# Varying a minibinder against protein OPG091

The binder covers a largely hydrophobic surface of protein OPG091, formed by helices rich in aromatic and branched side chains and bordered by loops. The binder has 63 residues and meets this surface mainly with its first and third helices.

Target: MTTDLQAADVIFYRPTGFIGRVISYFTKSPYSHVALAINANTIIEADRFTKTRIVPIEYDKNITHIYRLENLTQEEREKIVELATSLEGTDYDYAQILEMFVRIVFRIKRTLFNNQKKLTCSEVVDRSFYLAGVKRKDTEFLYDVTPEELIHKYPLTRVL

Starting binder: MSAYDVILAMMDIIEEAYGADDEEVRRVVRAARRLAENGNYERAMDLLFYFVIVNPPRLRRRQ

This is the structural model for those sequences.
Amino acid sequence: MTTDLQAADVIFYRPTGFIGRVISYFTKSPYSHVALAINANTIIEADRFTKTRIVPIEYDKNITHIYRLENLTQEEREKIVELATSLEGTDYDYAQILEMFVRIVFRIKRTLFNNQKKLTCSEVVDRSFYLAGVKRKDTEFLYDVTPEELIHKYPLTRVL
Amino acid sequence: MSAYDVILAMMDIIEEAYGADDEEVRRVVRAARRLAENGNYERAMDLLFYFVIVNPPRLRRRQ
């Protein structure tokens, strides 16, 4: 088990499987998925093929990287978790998957316009942080970020 | 919109882009449909993404 995971930590996942690699390519990110820690052993994630769910963390040093906001009070961590858990049971937004598919099929290679490639998984984290009062660098692309953009909008540092 | 509805849309896009009469298109759509009907949504999506990325047929001209 991961010994130092704390509530409100962000778990970033390197791609596995074919679709994960496609997502990583089109979002210009080394990560294809993110989740938010609820406590030392469990995470909440919005993922394809399920509703947003709370599950045990499955740590794999080759896949999982853990990031943290270092300056949070316990009250802020608890608020973030409360906001994230209120999203349990919500449906995944498949529109972004269809957009990616269309771009591939019709050979639309405009990687310079990747601001339309938001991911529902990143939105859960952005929403939970922002509504809990975590200071964001700015309000550009609020709730409309990739995993890589999330790292740039908040003072996340890698801790594992 | 459900994962099943997304897969149906992806199949329609393939048929419009590459031709519903193309033999490889018919094979991949049939396989994806069977997977989706059996609840194997992730495999169906992987199959369709693999098809359009790795070695798709030529795009049909549409005006």

Nothing here is measured: the structures and outcomes all come from computational prediction. Every swap is in the binder, and each variant is compared with the parent sequence, the best design so far. Both chains have a Phe49.

## Valine in place of Met45

Q: What happens when this third-helix side chain is shortened?

A: The swap is predicted to be neutral and is not kept. Methionine touches the target's Ile19, Phe49 and Tyr94, while valine reaches only the first two. The Tyr94 contact appears dispensable.

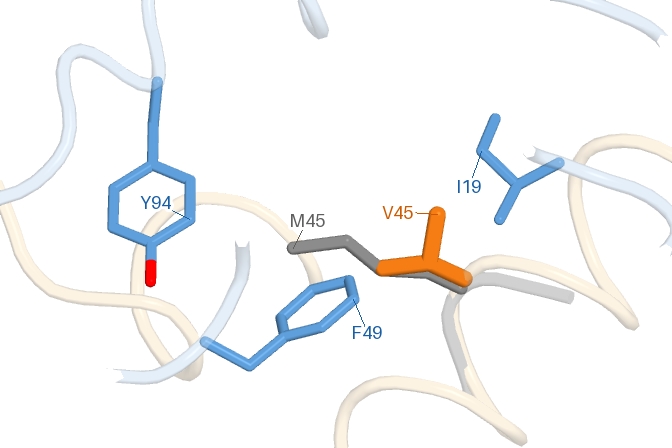
Valine in place of Met45 beside target Ile19, Phe49 and Tyr94, with the old side chain gray, the new one orange and target residues blue. Dashes in these pictures mark polar contacts in a single prediction; the discussion ignores those that don't recur across predictions.

## Phenylalanine in place of Leu59

Q: How does an aromatic ring fare in the binder's tail?

A: It is predicted to be deleterious and is dropped. Leucine only grazes target Val105 and Phe106, yet the variant has no reliable placement on the target. Such slight contacts do not explain the loss.

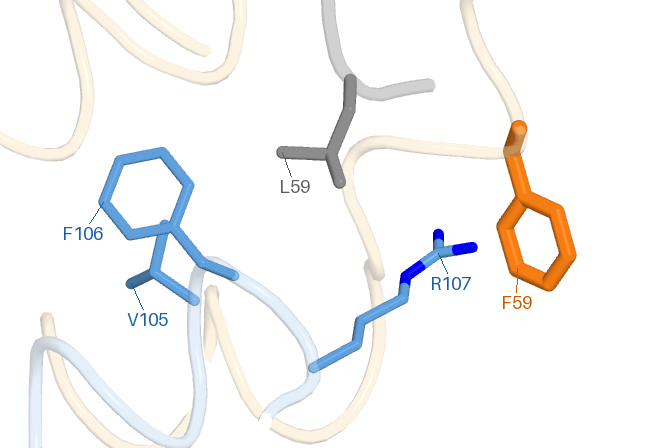
Phenylalanine in place of Leu59, overlaid on the parent's pose near target Val105, Phe106 and Arg107.

## Lysine in place of Glu42, isoleucine in place of Phe49

Q: What do these third-helix swaps do together?

A: The pair is predicted to destabilize the complex and is discarded. Glu42 forms a salt bridge with target Arg48, and the binder's Phe49 nestles among target Phe18, Ile19, Val22, Ile97, Phe101 and Ile104. The variant's position is uncertain. Lysine may repel the arginine, or isoleucine may underfill the hydrophobic site.

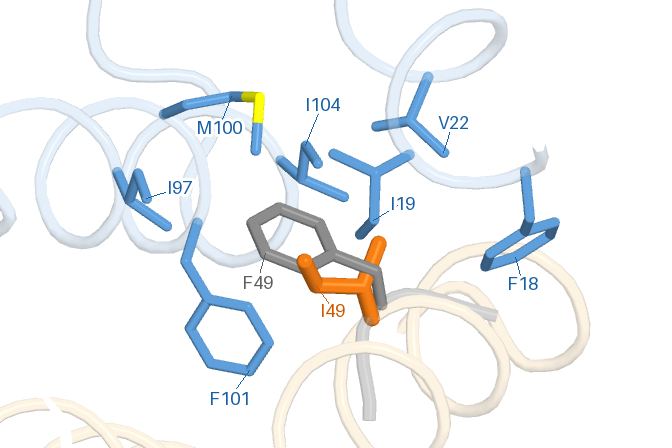
Isoleucine in place of binder Phe49, with target residues including Ile19, Ile97 and Phe101.

## Tyrosine in place of Phe49, aspartate in place of Val54

Q: What follows from adding a hydroxyl and a charge?

A: The combination is predicted to be deleterious, so the parent sequence stands. Binder Phe49 has nonpolar surroundings, and Val54 brushes target Phe18. No convincing complex emerges. Either new polar group could be costly to strip of water.

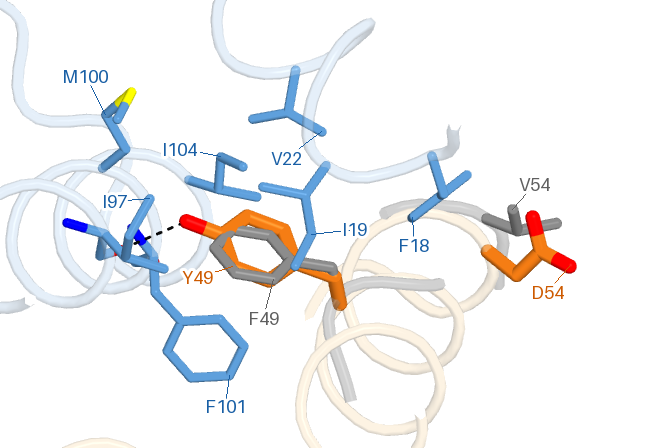
Tyrosine in place of binder Phe49 and aspartate in place of Val54, with target residues including Phe18, Val22 and Phe101.

## Threonine in place of Asp46, arginine in place of Tyr50

Q: How does the complex respond to swaps one helical turn apart?

A: Together they are predicted to stabilize it, and both enter the parent sequence. Asp46 lies against target Ile19, whereas threonine contacts Phe18. Arginine, like tyrosine, rests on target Phe18. Removing a carboxylate from a hydrophobic surface may help, but this variant cannot separate the swaps.

Elsewhere, binder Met1 gains backbone hydrogen bonds with target Asp93 and Tyr94, and binder Pro57 meets target Val105 as binder Tyr18 leaves it.

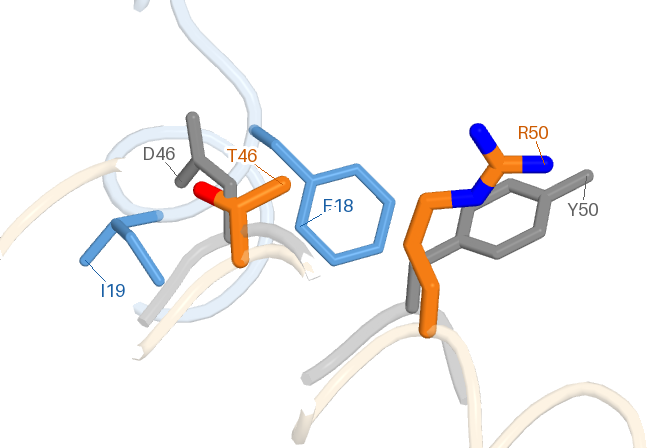
Threonine in place of Asp46 and arginine in place of Tyr50, beside target Phe18 and Ile19.

## Glycine in place of Ala17, isoleucine in place of Phe49

Q: What comes of a smaller residue in each contacting helix?

A: This variant is predicted to be strongly deleterious and is set aside. Ala17 touches target Phe106, and binder Phe49 fills the central hydrophobic site. With both replaced, the binder has no dependable pose. Glycine may loosen the first helix, and isoleucine lacks the ring's broad surface.

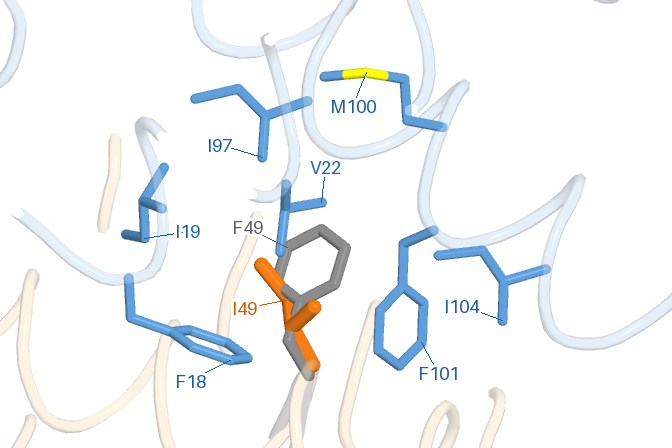
Isoleucine in place of binder Phe49, among target residues including Val22, Phe101 and Ile104.

## Tryptophan in place of Met10

Q: What is the effect of a large ring in the first helix?

A: It is predicted to destabilize the complex severely and is not adopted. Methionine lies against target Phe101, but with tryptophan the docking becomes uncertain. The rigid ring may not fit a space that suits a flexible nonpolar chain.

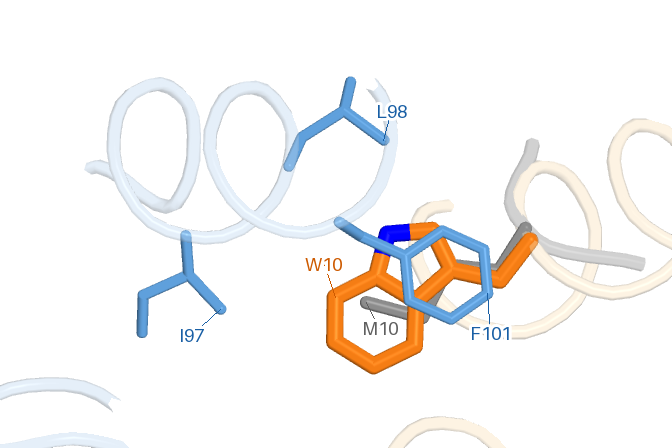
Tryptophan in place of Met10, with target Ile97, Leu98 and Phe101.

## Glutamate in place of both Met45 and Phe49

Q: How do acidic side chains fare here?

A: The swaps are predicted to be highly deleterious, and neither is kept. Both original residues cover hydrophobic side chains, including target Ile19, and the variant cannot be placed reliably. Burying charge on this surface is probably expensive.

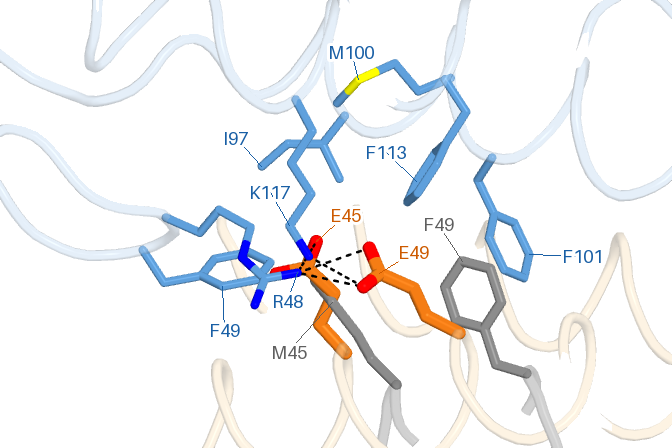
Glutamate in place of binder Met45 and Phe49, with target residues including Arg48, Ile97 and Phe101.

## Tyrosine in place of Thr46

Q: What does an aromatic residue do at position 46?

A: A large destabilization is predicted, so threonine stays. It contacts target Phe18, whereas tyrosine leaves the binding arrangement unresolved. There may be room only for a compact side chain.

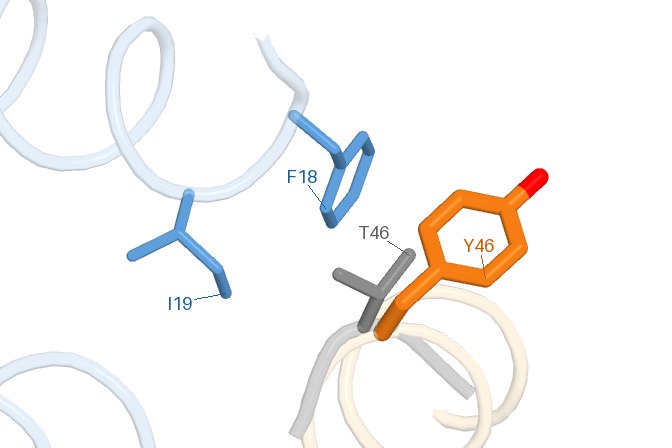
Tyrosine in place of Thr46, near target Phe18 and Ile19.

## Methionine in place of Val6

Q: What happens when this first-helix side chain is lengthened?

A: The swap is predicted to be beneficial and joins the parent sequence. Valine touches target Tyr94 and Leu98, while methionine reaches target Phe49, Tyr94 and Ile97. Its length and flexibility probably let it fill more of this hydrophobic space.

Nearby, binder Met1 trades its backbone hydrogen bonds for packing against target Tyr94, and binder Met45 shifts from Tyr94 to Ile97. Binder Glu42 regains its salt bridge with target Arg48.

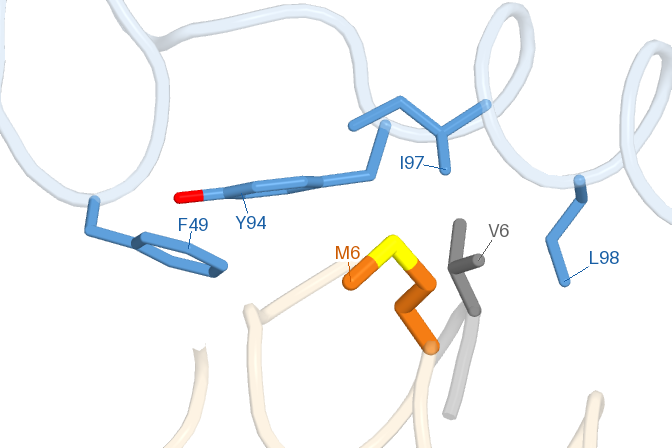
Methionine in place of Val6, with target Phe49, Tyr94, Ile97 and Leu98.

## Aspartate in place of Asn55

Q: What does a negative charge do just beyond the third helix?

A: It is predicted to be deleterious and is not retained. Asparagine skims target Arg107, but aspartate makes no lasting target contact, despite the opposite charges. Packing gains elsewhere, such as binder Ile53 on target Val22, leave the decline unexplained.

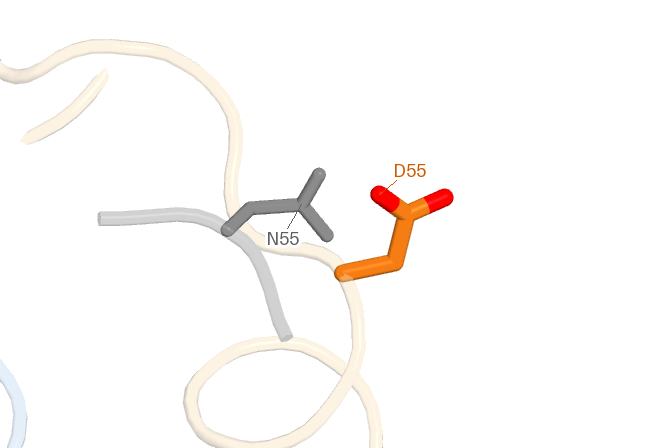
Aspartate in place of Asn55, with no target residue close enough to draw.

## Arginine in place of Glu42, leucine in place of Phe49

Q: What results from pairing a charge reversal with an aliphatic swap?

A: The variant is predicted to destabilize the complex greatly and is discarded. The parent sequence pairs Glu42 with target Arg48 and sets its Phe49 against target Ile97, Phe101 and their neighbors. The variant has no trustworthy pose. Charge repulsion, poorer filling or both could be responsible.

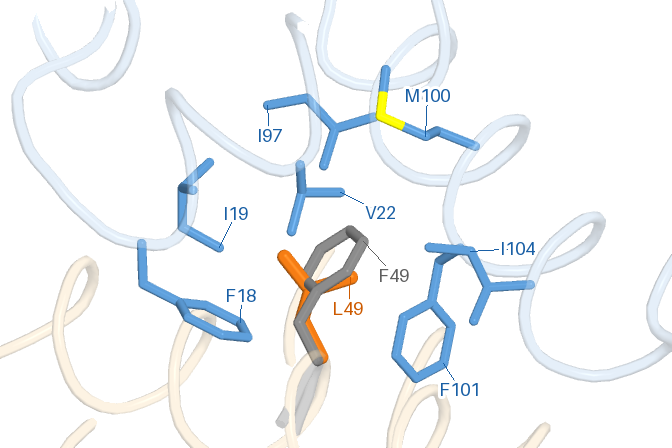
Leucine in place of binder Phe49, overlaid on the parent's pose among target residues including Ile19, Ile97 and Phe101.

## Glycine in place of Asn55

Q: What if this loop residue has no side chain?

A: The swap is predicted to be strongly deleterious, and asparagine remains. Glycine, like aspartate, loses the faint contact with target Arg107, which seems too little to explain the effect. Asparagine may support the local backbone in a way neither replacement does.

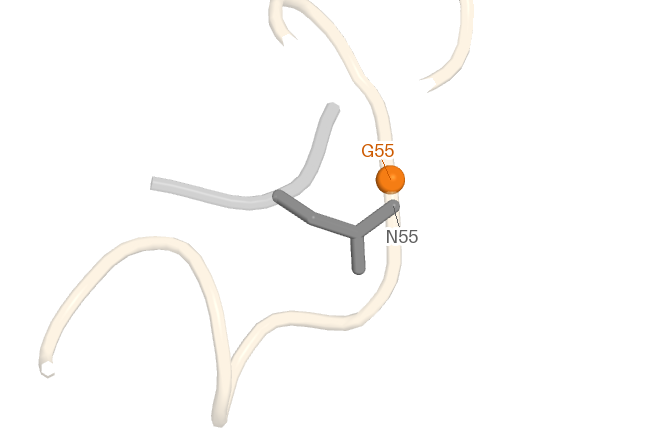
Glycine in place of Asn55, with the parent overlaid on the variant's pose and no target residue close enough to draw.

## Tyrosine in place of Arg50

Q: How does the original residue compare in the current background?

A: Tyrosine is predicted to stabilize the complex and is carried forward. Both residues contact target Phe18, but an uncharged ring may be its better partner. This suggests that threonine drove the earlier paired gain, although that swap is never tested alone.

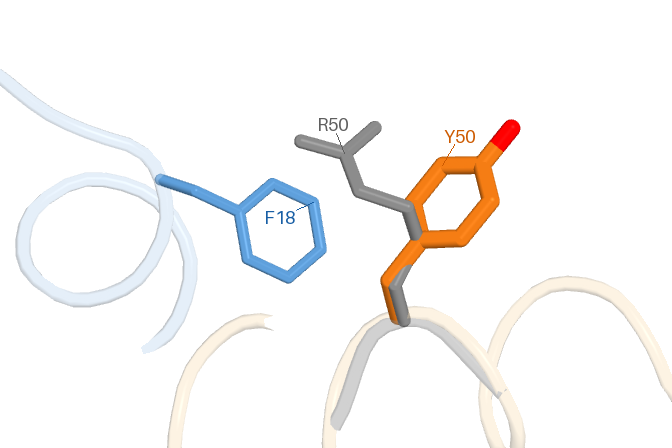
Tyrosine in place of Arg50, beside target Phe18.

## Glutamine in place of Met10

Q: How does a polar side chain of similar length perform?

A: The predicted effect is deleterious, so methionine stays. Glutamine still touches target Phe101, but binder Phe49 loses contact with target Met100. Taken with tryptophan, this suggests that the position needs both nonpolar character and modest bulk.

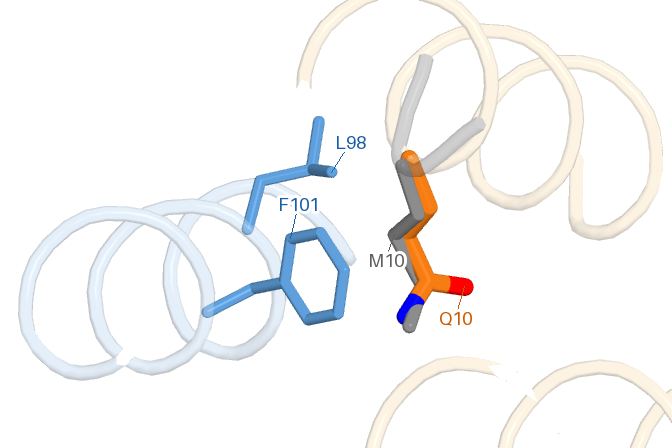
Glutamine in place of Met10, with target Leu98 and Phe101.

## Methionine in place of Ser2

Q: What does a longer side chain do near the N-terminus?

A: It is predicted to be highly deleterious and is dropped. Both residues merely graze target Tyr94, and binder Ile53 gains a backbone hydrogen bond with target Arg107. These contacts offer no explanation.

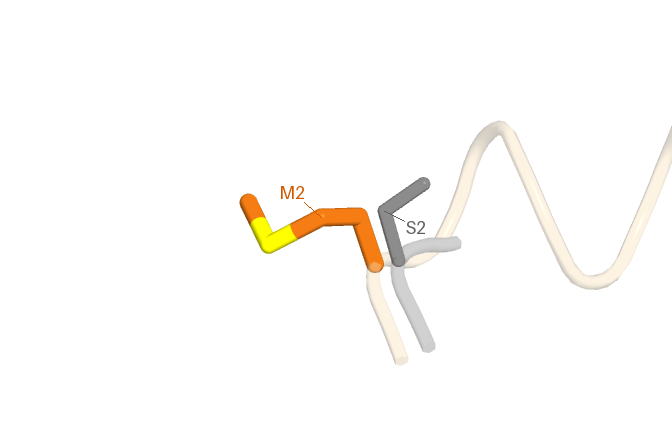
Methionine in place of Ser2, with no target residue close enough to draw.

## Tryptophan in place of Ile13

Q: What follows from enlarging this first-helix residue?

A: Severe destabilization is predicted, and isoleucine is retained. It sits against target Phe101 and Val105, whereas the tryptophan variant has no well-defined placement. The ring probably crowds the facing helices.

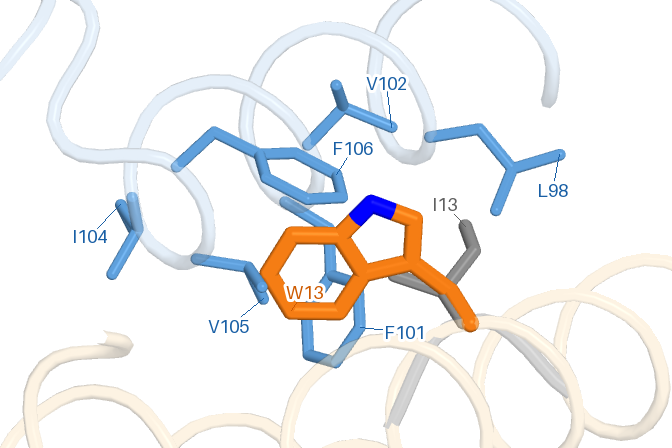
Tryptophan in place of Ile13, overlaid on the parent's pose near target residues including Phe101, Val102 and Val105.

## The resulting design

The best design carries methionine in place of Val6 and threonine in place of Asp46. Its interface is modelled with confidence, and it is predicted to form a far more stable complex than the starting binder.

Final binder: MSAYDMILAMMDIIEEAYGADDEEVRRVVRAARRLAENGNYERAMTLLFYFVIVNPPRLRRRQ

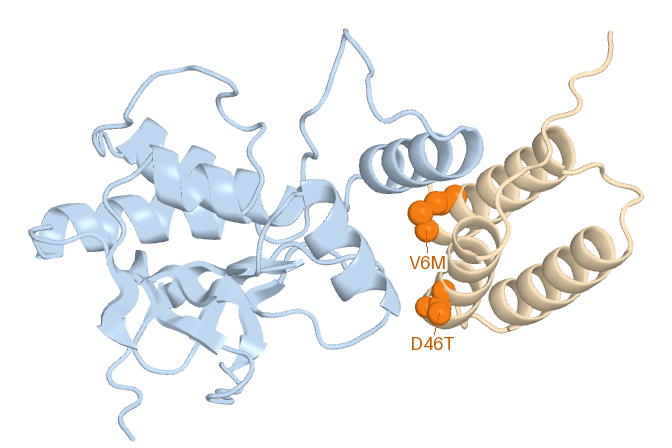
The final complex, with the target pale blue, the binder pale orange and the side chains that differ from the start as orange spheres.

## What this target wants from a binder

The predictions favor closely fitted hydrophobic packing. In the binder's first helix, that means methionine at 6 against target Phe49, Tyr94, Ile97 and Leu98, and nonpolar residues of moderate size at 10 and 13 against target Phe101.

In the third helix, they favor compact threonine at 46 and aromatic tyrosine at 50, both on target Phe18, while 45 accepts methionine or valine. Binder Phe49 anchors the modelled hydrophobic center, and Glu42 pairs with target Arg48. Every variant altering either fares worse, though always with a second swap present.

The predictions argue against large rings at binder positions 10, 13 and 46, and against polar or charged groups in the hydrophobic center. They also favor keeping binder Ser2, Asn55 and Leu59, where swaps are costly despite minimal contact with the target.